Edits to a nanobody directed at a Hyphomicrobiales carrier domain-containing protein

The target is a carrier domain-containing protein from Hyphomicrobiales, possibly a single domain of it.

Target sequence: MVQAHPTSLATPPDTRADTLSEALTRILGGILAAKGGLPDDVDLSTATFTSLDFNSVDYLEFVLNAEADLNLDIPDEAVLDPSLCSVATWAAWLAAHADELATPAIGSAGA

Starting nanobody (VHH), numbered sequentially along the chain: EVQLVESGGGVVQPGGSLRLSCVASRIPGGLGRMAWYRQTPGNQRDWLATILKRGAGLYADSVKGRFTVSRDNAKNTVYLQMNSLRPEDTALYYCRDLKNDYWGQGTLVTVSS

Predicted starting complex, target first:
């Protein structure tokens, strides 16, 4: 029987972090593209947010898009944590905490 | 169908204070992160402050130390306390539900002698 789970939560932590990094990189890239384009020769998965044209409003949009796309409830303590300063650090943190952050799935009951 | 209603705007003298309110209704999952913006004629809306779920505030440099956000989750309300008001603070002030990307209608603040 197939159960509906958030896909990233069923994988080992190191593989989960890679999957999360890919998703978060897409979110970051989308925000930067909407502002005026992606920077050349920058690895968006490792660049610190302060090294990008990425203000507080953009950061909050990043967090909100991550919650929506990954079906998570991110606590304010993570939002305010200065060590979570890049896609890579966010992906690692989320991989370590994903089970406790999952939003209850509506309609996930078996048919 | 989030509805946001701002209030508390008015005419105040330079150096004065106002407290704006934003009452929210029909928010799925409760009141989340909320933001305040302002707009002058012919310009884009400027971000002023964001209040996080548990009450921590983030502020634009232009208002840091003069404006304070707060929340009363039981009333589904966020507030913007504005102190030491200046004529350049004259604007239409909006609250925004960041999760659902919905805006209120705005409340006018005029700072004038």
């Amino acid at each position: 029987m197939v159960q509906a789970h958030p896909t990233s939560l069923a994988t080992p932590p190191d593989t989960r972090a890679d999957t999360l990094s890919e998703a978060l990189t897409r979110i970051l890239g989308g925000i930067l593209a909407a502002k005026g384009g992606l920077p050349d020769d920058v690895d968006l998965s490792t660049a610190t947010f302060t090294s990008l044209d990425f203000n507080s409003v953009d950061y909050l949009e990043f967090v909100l898009n991550a919650e929506a796309d990954l079906n998570l409830d991110i606590p304010d303590e993570a939002v305010l944590d200065p060590s979570l300063c890049s896609v890579a650090t966010w992906a690692a943190w989320l991989a370590a905490h994903a089970d406790e952050l999952a939003t209850p799935a509506i309609g996930s009951a078996g048919a | 169908e989030v509805q946001l209603v701002e209030s508390g705007g008015g005419v105040v003298q330079p150096g004065g204070s106002l407290r704006l309110s934003c009452v929210a209704s029909r928010i799925p999952g409760g009141l989340g992160r909320m933001a305040w913006y302002r707009q002058t004629p012919g310009n884009q809306r400027d971000w002023l402050a964001t209040i996080l779920k548990r009450g921590a505030g983030l502020y634009a440099d232009s208002v840091k130390g003069r404006f304070t956000v707060s929340r009363d989750n039981a009333k589904n309300t966020v507030y913007l306390q504005m102190n030491s008001l200046r004529p350049e603070d004259t604007a239409l002030y909006y609250c925004r539900d960041l999760k659902n990307d919905y805006w209120g209608q705005g409340t006018l603040v005029t700072v004038s002698s």

All structures and binding effects described here are computed predictions, and none has been measured.

1. The first variant applies p.Lys53Arg to the starting design, which is the initial template. Binder Lys53, in CDR2, forms salt bridges with target Glu67 and Asp73, hydrogen-bonds to the Ile74 backbone, and meets Asp76 through packing and its own backbone. Computed binding goes down. Arginine keeps these contacts except the bond to Ile74. That difference need not be the cause, but positive charge alone is apparently not enough to match lysine.

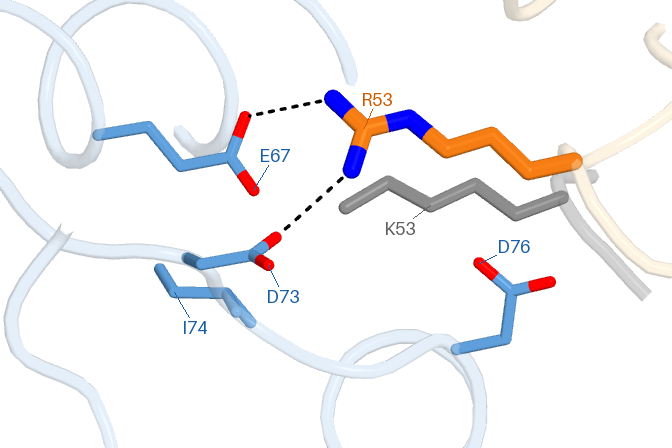
The p.Lys53Arg site, with the old side chain in gray, the new one in orange, and target Glu67, Asp73, Ile74 and Asp76 in blue. These views use one predicted model apiece and draw its polar contacts as dashes; only those that persist from model to model count as bonds in the text.

2. The edit p.Arg54Trp replaces a CDR2 arginine whose side chain pairs with target Glu77 and whose backbone hydrogen-bonds to Asp76. The variant is predicted to bind worse. Tryptophan retains the backbone bond and rests against Asp76, but the salt bridge is gone. Aromatic packing probably compensates poorly for a positive charge beside this acidic stretch.

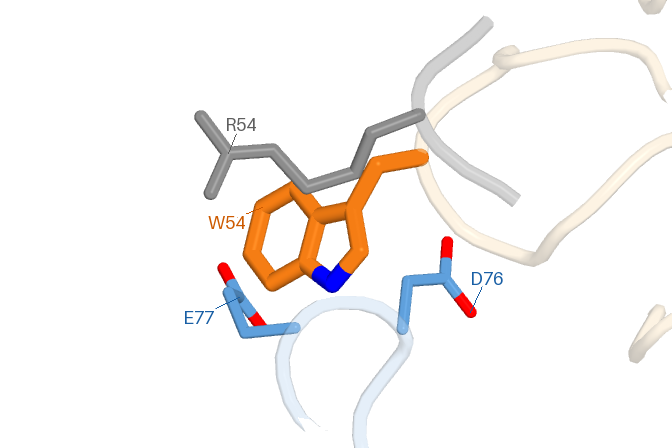
The edit p.Arg54Trp beside target Asp76 and Glu77.

3. In p.Leu52Asn, a CDR2 leucine lying against target Asp76 and Leu80 becomes a polar residue of similar size. Predicted affinity falls sharply. The nanobody can no longer be placed reliably on the target, so new contacts cannot be assigned. A plausible reason is that an amide gives up favorable interactions with water when buried next to Leu80.

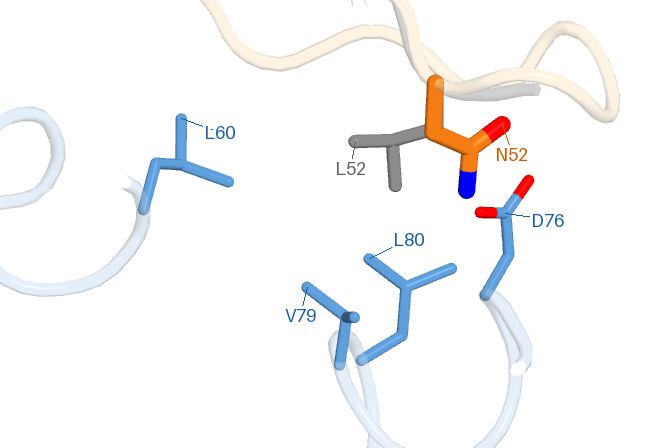
The p.Leu52Asn variant laid onto the template's pose, with target Leu60, Asp76, Val79 and Leu80.

4. This variant combines p.Leu52Phe + p.Lys53Arg + p.Leu98Asn. In the template, binder Leu52 touches target Asp76 and Leu80, binder Lys53 engages Glu67, Asp73, Ile74 and Asp76, and Leu98 of CDR3 contacts target Leu64. The combination is expected to hurt binding badly, and no dependable binding arrangement emerges. The arginine is unfavorable by itself in variant 1. Crowding by phenylalanine or the loss of nonpolar surface at position 98 may add to that, but their shares cannot be separated.

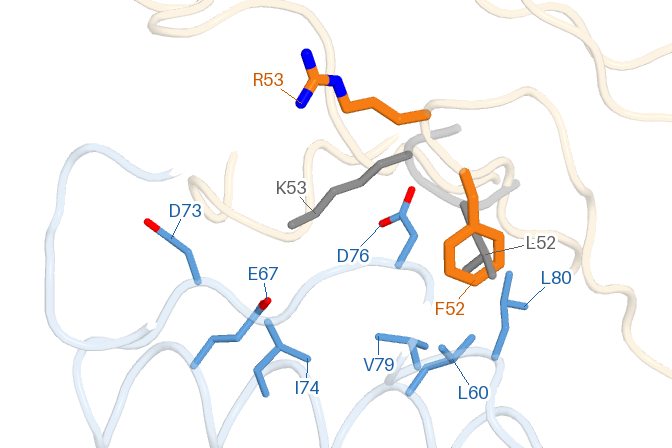
The edits p.Leu52Phe + p.Lys53Arg among target Leu60, Glu67, Asp73, Asp76 and Leu80.

5. The edit p.Leu98Ile moves the branch point of the CDR3 side chain that leans on target Leu64. It is predicted to diminish binding. Isoleucine still reaches Leu64, so the contacts do not explain the decline.

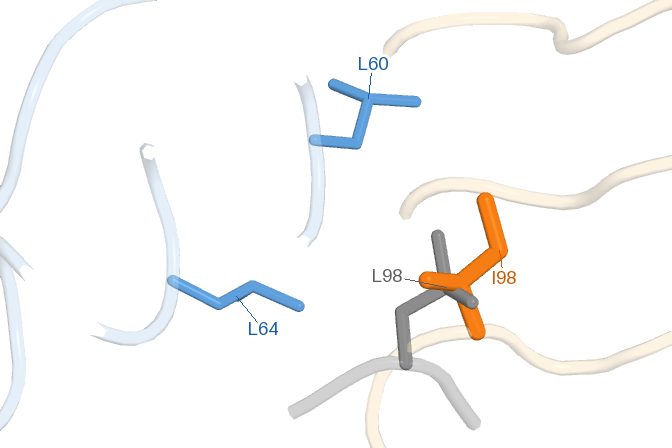
The edit p.Leu98Ile with target Leu60 and Leu64.

6. Next comes p.Arg33Lys + p.Leu52Glu + p.Arg54Lys. Binder Arg33, in CDR1, forms salt bridges with target Glu67 and Asp76 and hydrogen-bonds to the Ile74 backbone. Binder Leu52 sits against Asp76 and Leu80, and binder Arg54 engages Asp76 and Glu77. Computed binding goes down steeply, leaving the complex too uncertain to describe. Both lysines preserve charge, whereas the glutamate would bring an acid close to target Asp76. Repulsion is therefore a reasonable suspect, although no edit is isolated.

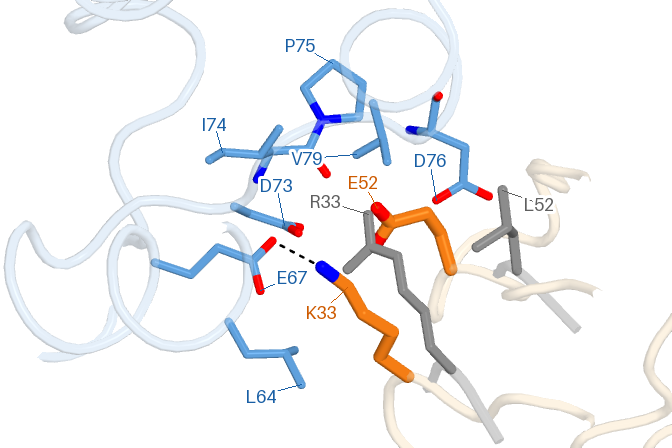
The edits p.Arg33Lys + p.Leu52Glu near target Leu64, Glu67, Ile74, Asp76 and Val79.

7. With p.Thr50Lys, a short CDR2 side chain in contact with target Leu60 becomes long and positively charged. The variant is predicted to bind far worse, and its orientation on the target is unresolved. Although the target offers acids elsewhere, this position faces a nonpolar part of a helix, where burying a charge is probably costly.

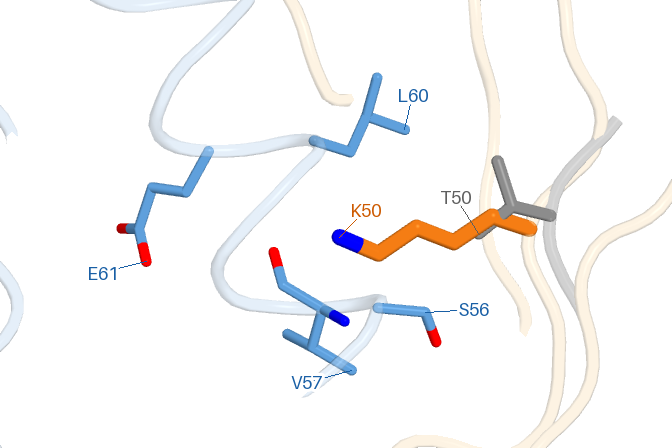
The edit p.Thr50Lys facing target Ser56, Val57, Leu60 and Glu61.

8. The edit p.Leu58Met alters another CDR2 residue that rests on target Leu60. Predicted affinity rises, and this variant becomes the template. Methionine keeps the Leu60 contact and also reaches target Leu80. Its longer, unbranched side chain seems able to span the nonpolar surface between these helical residues without introducing a charge.

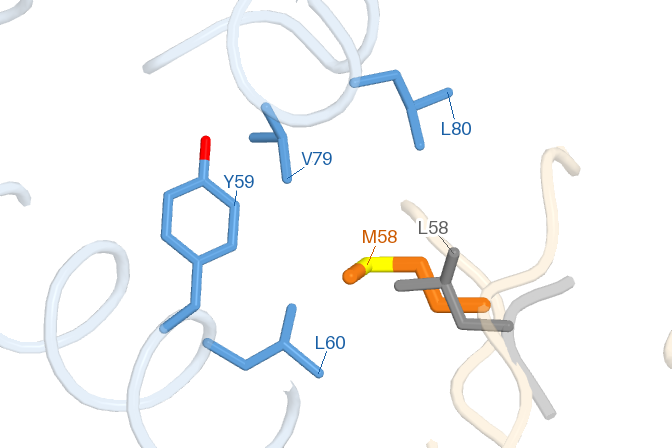
The edit p.Leu58Met with target Tyr59, Leu60, Val79 and Leu80.

9. The edit p.Leu98Ile recurs on the Met58 template, where binder Leu98 still touches target Leu64. Computed binding is essentially unchanged, and the edit is not carried forward. Isoleucine maintains the Leu64 contact, while binder Arg54 gains packing against target Asp76. Taken with variant 5, this suggests that isoleucine offers no advantage over leucine here.

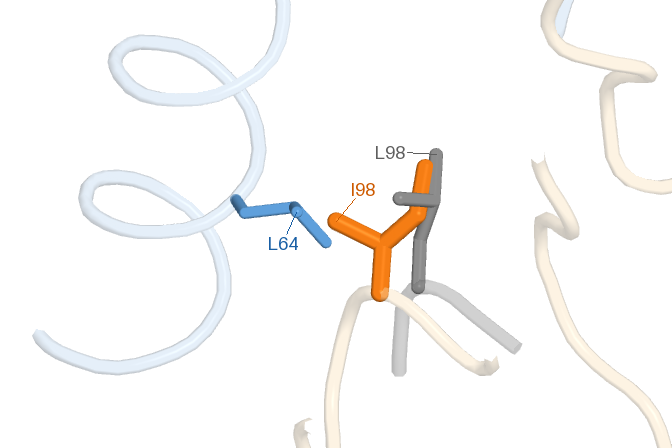
The edit p.Leu98Ile next to target Leu64.

10. This variant carries p.Arg33Asn + p.Leu52Ile + p.Gly55Arg. In the current template, binder Arg33 pairs with target Glu67 and bonds to the Ile74 backbone, binder Leu52 fits against Asp76, Val79 and Leu80, and Gly55 of CDR2 only grazes Asp76. The set is predicted to diminish binding greatly, and it yields no trustworthy model of the complex. A shorter, neutral residue at 33, altered branching at 52 and added bulk at 55 could each contribute.

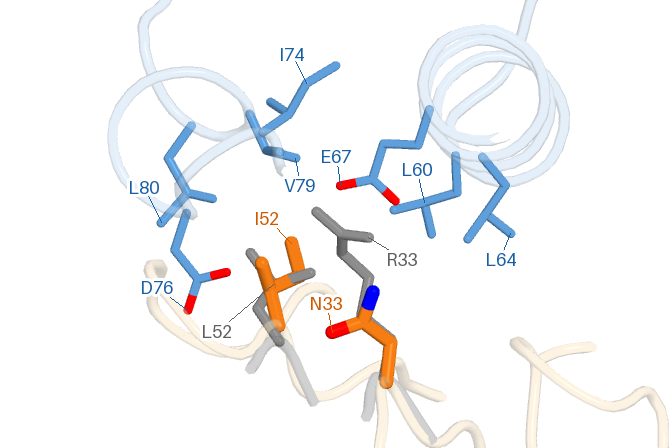
The edits p.Arg33Asn + p.Leu52Ile, with the variant overlaid on the template's pose, near target Glu67, Ile74, Asp76, Val79 and Leu80.

11. The edit p.Lys53Arg is now made on the Met58 template, in which binder Lys53 forms salt bridges with target Glu67 and Asp73 and a backbone hydrogen bond to Asp76. Predicted affinity falls. Arginine preserves all of these and adds a bond to the target's Ile74 backbone. Because that bond is lost in variant 1 and gained here with the same outcome, the contacts do not account for the preference. The broader guanidinium group may simply fit less comfortably.

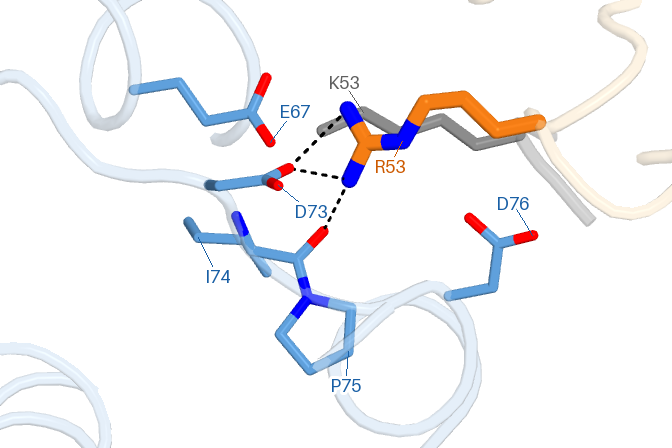
The edit p.Lys53Arg with target Glu67 and the stretch from Asp73 to Asp76.

12. The combination p.Arg33Tyr + p.Thr50Phe + p.Lys53His places rings in CDR1 and CDR2. Beforehand, binder Arg33 engages target Glu67 and the Ile74 backbone, binder Thr50 touches Leu60, and binder Lys53 pairs with Glu67 and Asp73 while its backbone bonds to Asp76. Computed binding goes up, and all three edits enter the template.

Tyr33 lies along target Leu60, Val63, Leu64 and Glu67 and hydrogen-bonds to Glu67. Phe50 covers target Ser56, Val57 and Leu60. His53 trades the salt bridges for a hydrogen bond to Glu67 and keeps the backbone bond. Elsewhere, binder Arg54 switches its salt bridge from Glu77 to Asp73, the backbones of binder Gly55 and Ala56 gain bonds to Asp76, and binder Leu98 leaves Leu64. Broader aromatic coverage of the helix may outweigh the lost charge pairs, but no single edit can be credited.

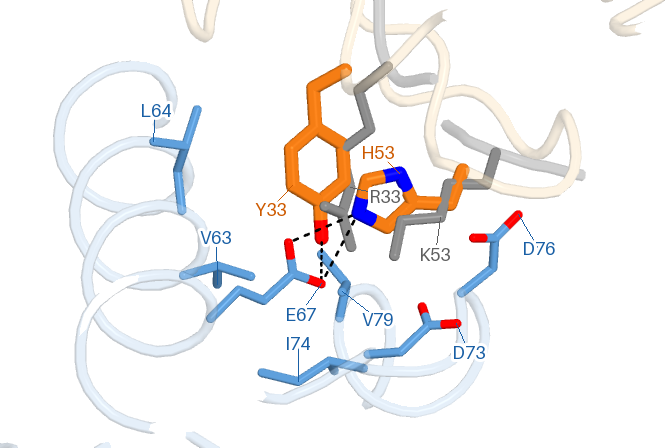
The edits p.Arg33Tyr + p.Lys53His with target Val63, Leu64, Glu67, Asp73 and Asp76.

13. The edit p.Arg54Asn removes the charge from a binder residue that now pairs with target Asp73 and meets Asp76 through packing and a backbone bond. The variant is predicted to bind much worse. Asparagine holds the Asp76 contacts but loses the salt bridge. Binder His53 gains contacts with Asp76, while binder Tyr33 parts from Val63 and Glu67. As in variant 2, a positive charge at 54 appears important, and here it may also steady the neighboring interface.

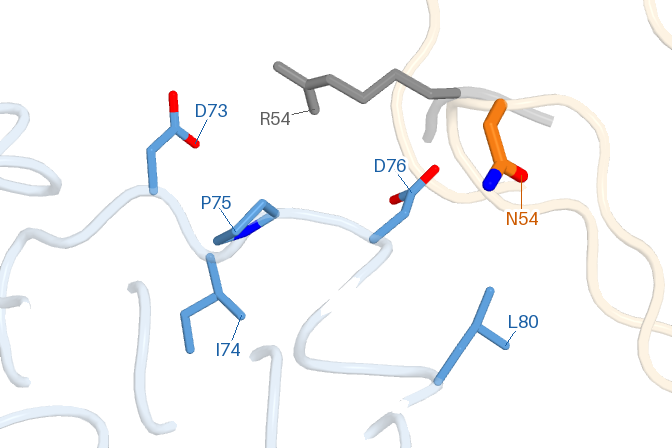
The edit p.Arg54Asn beside target Asp73, Ile74, Pro75, Asp76 and Leu80.

14. In p.Leu52Met + p.Ala56Ser + p.Lys99Gly, the edits span CDR2 and CDR3. Binder Leu52 nestles among target Leu60, Asp76, Val79 and Leu80, binder Ala56 touches Asp76 and bonds to it through the backbone, and binder Lys99 only brushes Leu64. Predicted affinity falls substantially. Met52 lacks the Leu60 contact, Ser56 adds a hydrogen bond to Asp76, and Gly99 remains marginal. Binder His53 also loses its bond to Glu67, while binder Arg54 picks up Pro75. Poorer filling of the nonpolar patch is one possible cause, though the edits are not tested separately.

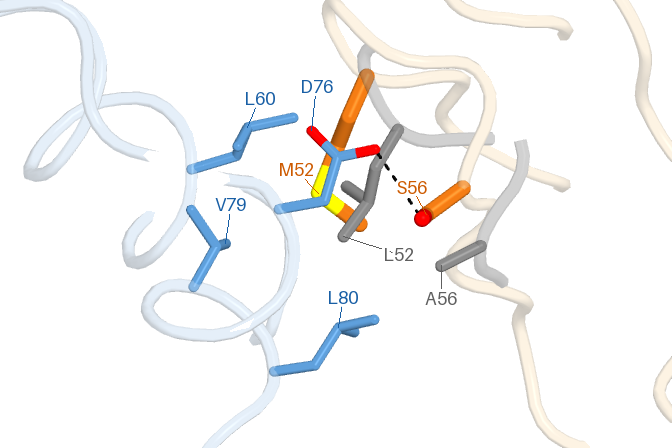
The edits p.Leu52Met + p.Ala56Ser against target Leu60, Asp76, Val79 and Leu80.

15. The edit p.Tyr33Asn substitutes a small amide for the CDR1 ring that covers target Leu60, Val63 and Leu64 and both touches and hydrogen-bonds to Glu67. It is expected to hurt binding severely. Asparagine makes only a glancing contact with Leu64, and binder His53 loses its bonds to Glu67 and Asp76. The amide is probably too short to supply either the packing or the reach of tyrosine.

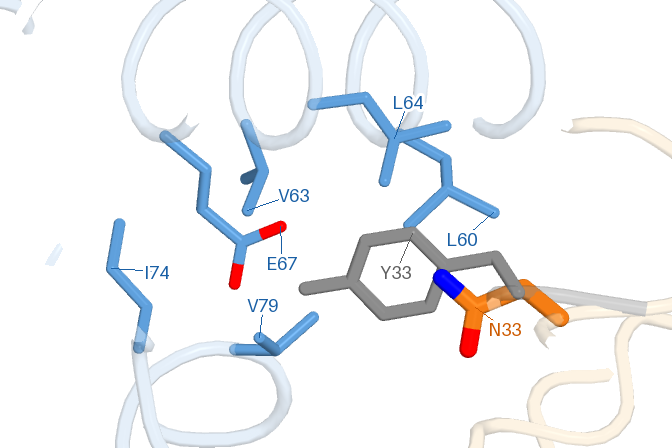
The edit p.Tyr33Asn opposite target Leu60, Val63, Leu64 and Glu67.

16. The edit p.His53Lys returns this CDR2 position to its starting residue. In the template, histidine hydrogen-bonds to target Glu67 and, through its backbone, to Asp76. The change is predicted to boost binding and joins the template. Lysine re-forms the salt bridges with Glu67 and Asp73 and keeps the backbone bond, although binder Tyr33 loses touch with Val63. A flexible, charged amine likely serves these acids better than a mostly neutral imidazole. The gain in variant 12 thus probably comes from one or both of its other edits.

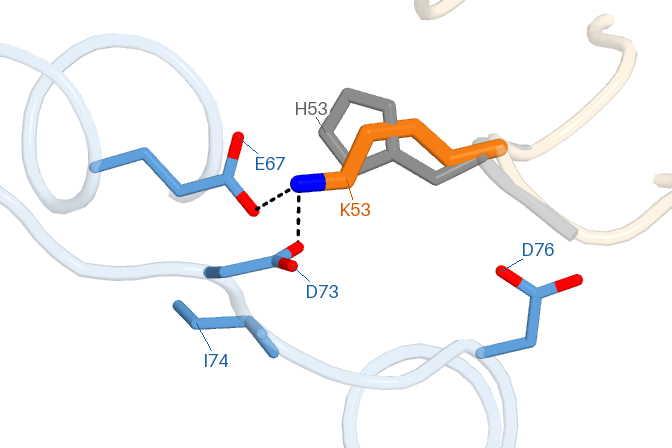
The edit p.His53Lys with target Glu67, Asp73, Ile74 and Asp76.

17. The edit p.Phe50Tyr adds a hydroxyl to the CDR2 ring, which in this template lies on target Val57 and Leu60. Computed binding goes down, so Phe50 stays. Tyrosine touches the same residues, leaving the decline unexplained by contacts alone. Its hydroxyl may be partly buried without finding a hydrogen-bond partner on the target.

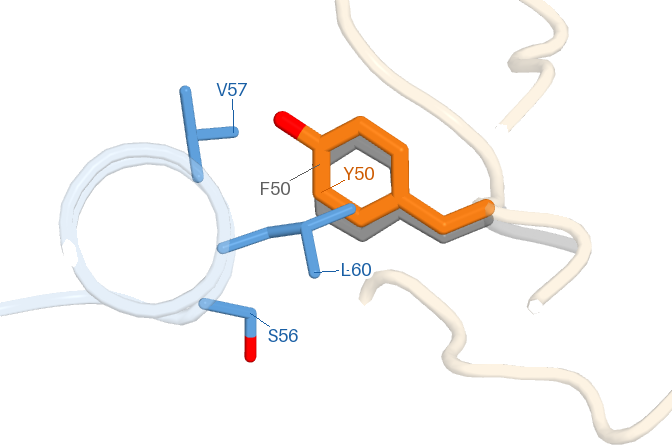
The edit p.Phe50Tyr over target Ser56, Val57 and Leu60.

The best design overall is variant 16, which differs from the start by p.Arg33Tyr + p.Thr50Phe + p.Leu58Met. It is predicted to bind far better than the starting nanobody, and its interface is modelled with confidence.

Final sequence: EVQLVESGGGVVQPGGSLRLSCVASRIPGGLGYMAWYRQTPGNQRDWLAFILKRGAGMYADSVKGRFTVSRDNAKNTVYLQMNSLRPEDTALYYCRDLKNDYWGQGTLVTVSS

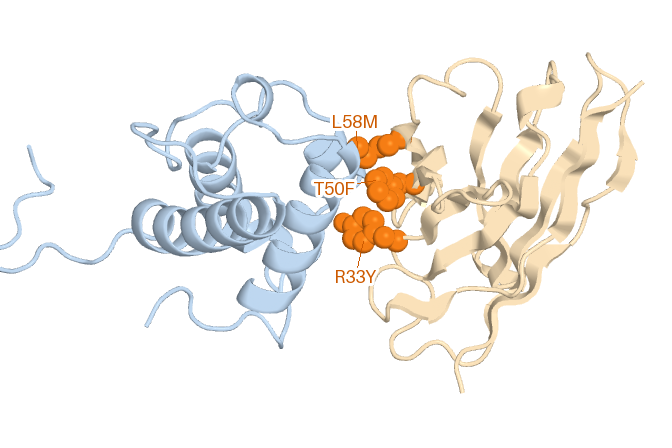
The whole final complex, with the target in pale blue, the binder in pale orange, and the side chains from p.Arg33Tyr + p.Thr50Phe + p.Leu58Met as orange spheres.

The predictions favor a binder that covers the target's nonpolar helical surface with aromatic and aliphatic side chains. Binder Tyr33 lies on Leu60 and Leu64 while hydrogen-bonding to Glu67, binder Phe50 covers Val57 and Leu60, and the unedited framework residue Trp47 rests on Ser56 and Val57. Binder Leu52 fits among Leu60, Asp76, Val79 and Leu80, and binder Met58 extends to Leu80. For the adjacent acidic patch, the predictions favor positive charge in CDR2: Lys53 pairs with target Glu67 and Asp73, Arg54 pairs with Asp73 and bonds to the Ile74 backbone, and the binder's backbone from 53 to 56 hydrogen-bonds to Asp76.

The predictions disfavor asparagine at binder positions 33 and 52, lysine or tyrosine at 50, arginine or histidine in place of Lys53, and the neutral replacements tried for Arg54. Isoleucine at 98 brings no computed benefit. Every variant that alters Leu52 is predicted to bind far worse, although only asparagine is tested alone. Overall, the modelled interface does best with uncharged, closely fitting side chains over the target's leucines and valines, and with positive charge reserved for the positions that face its acids.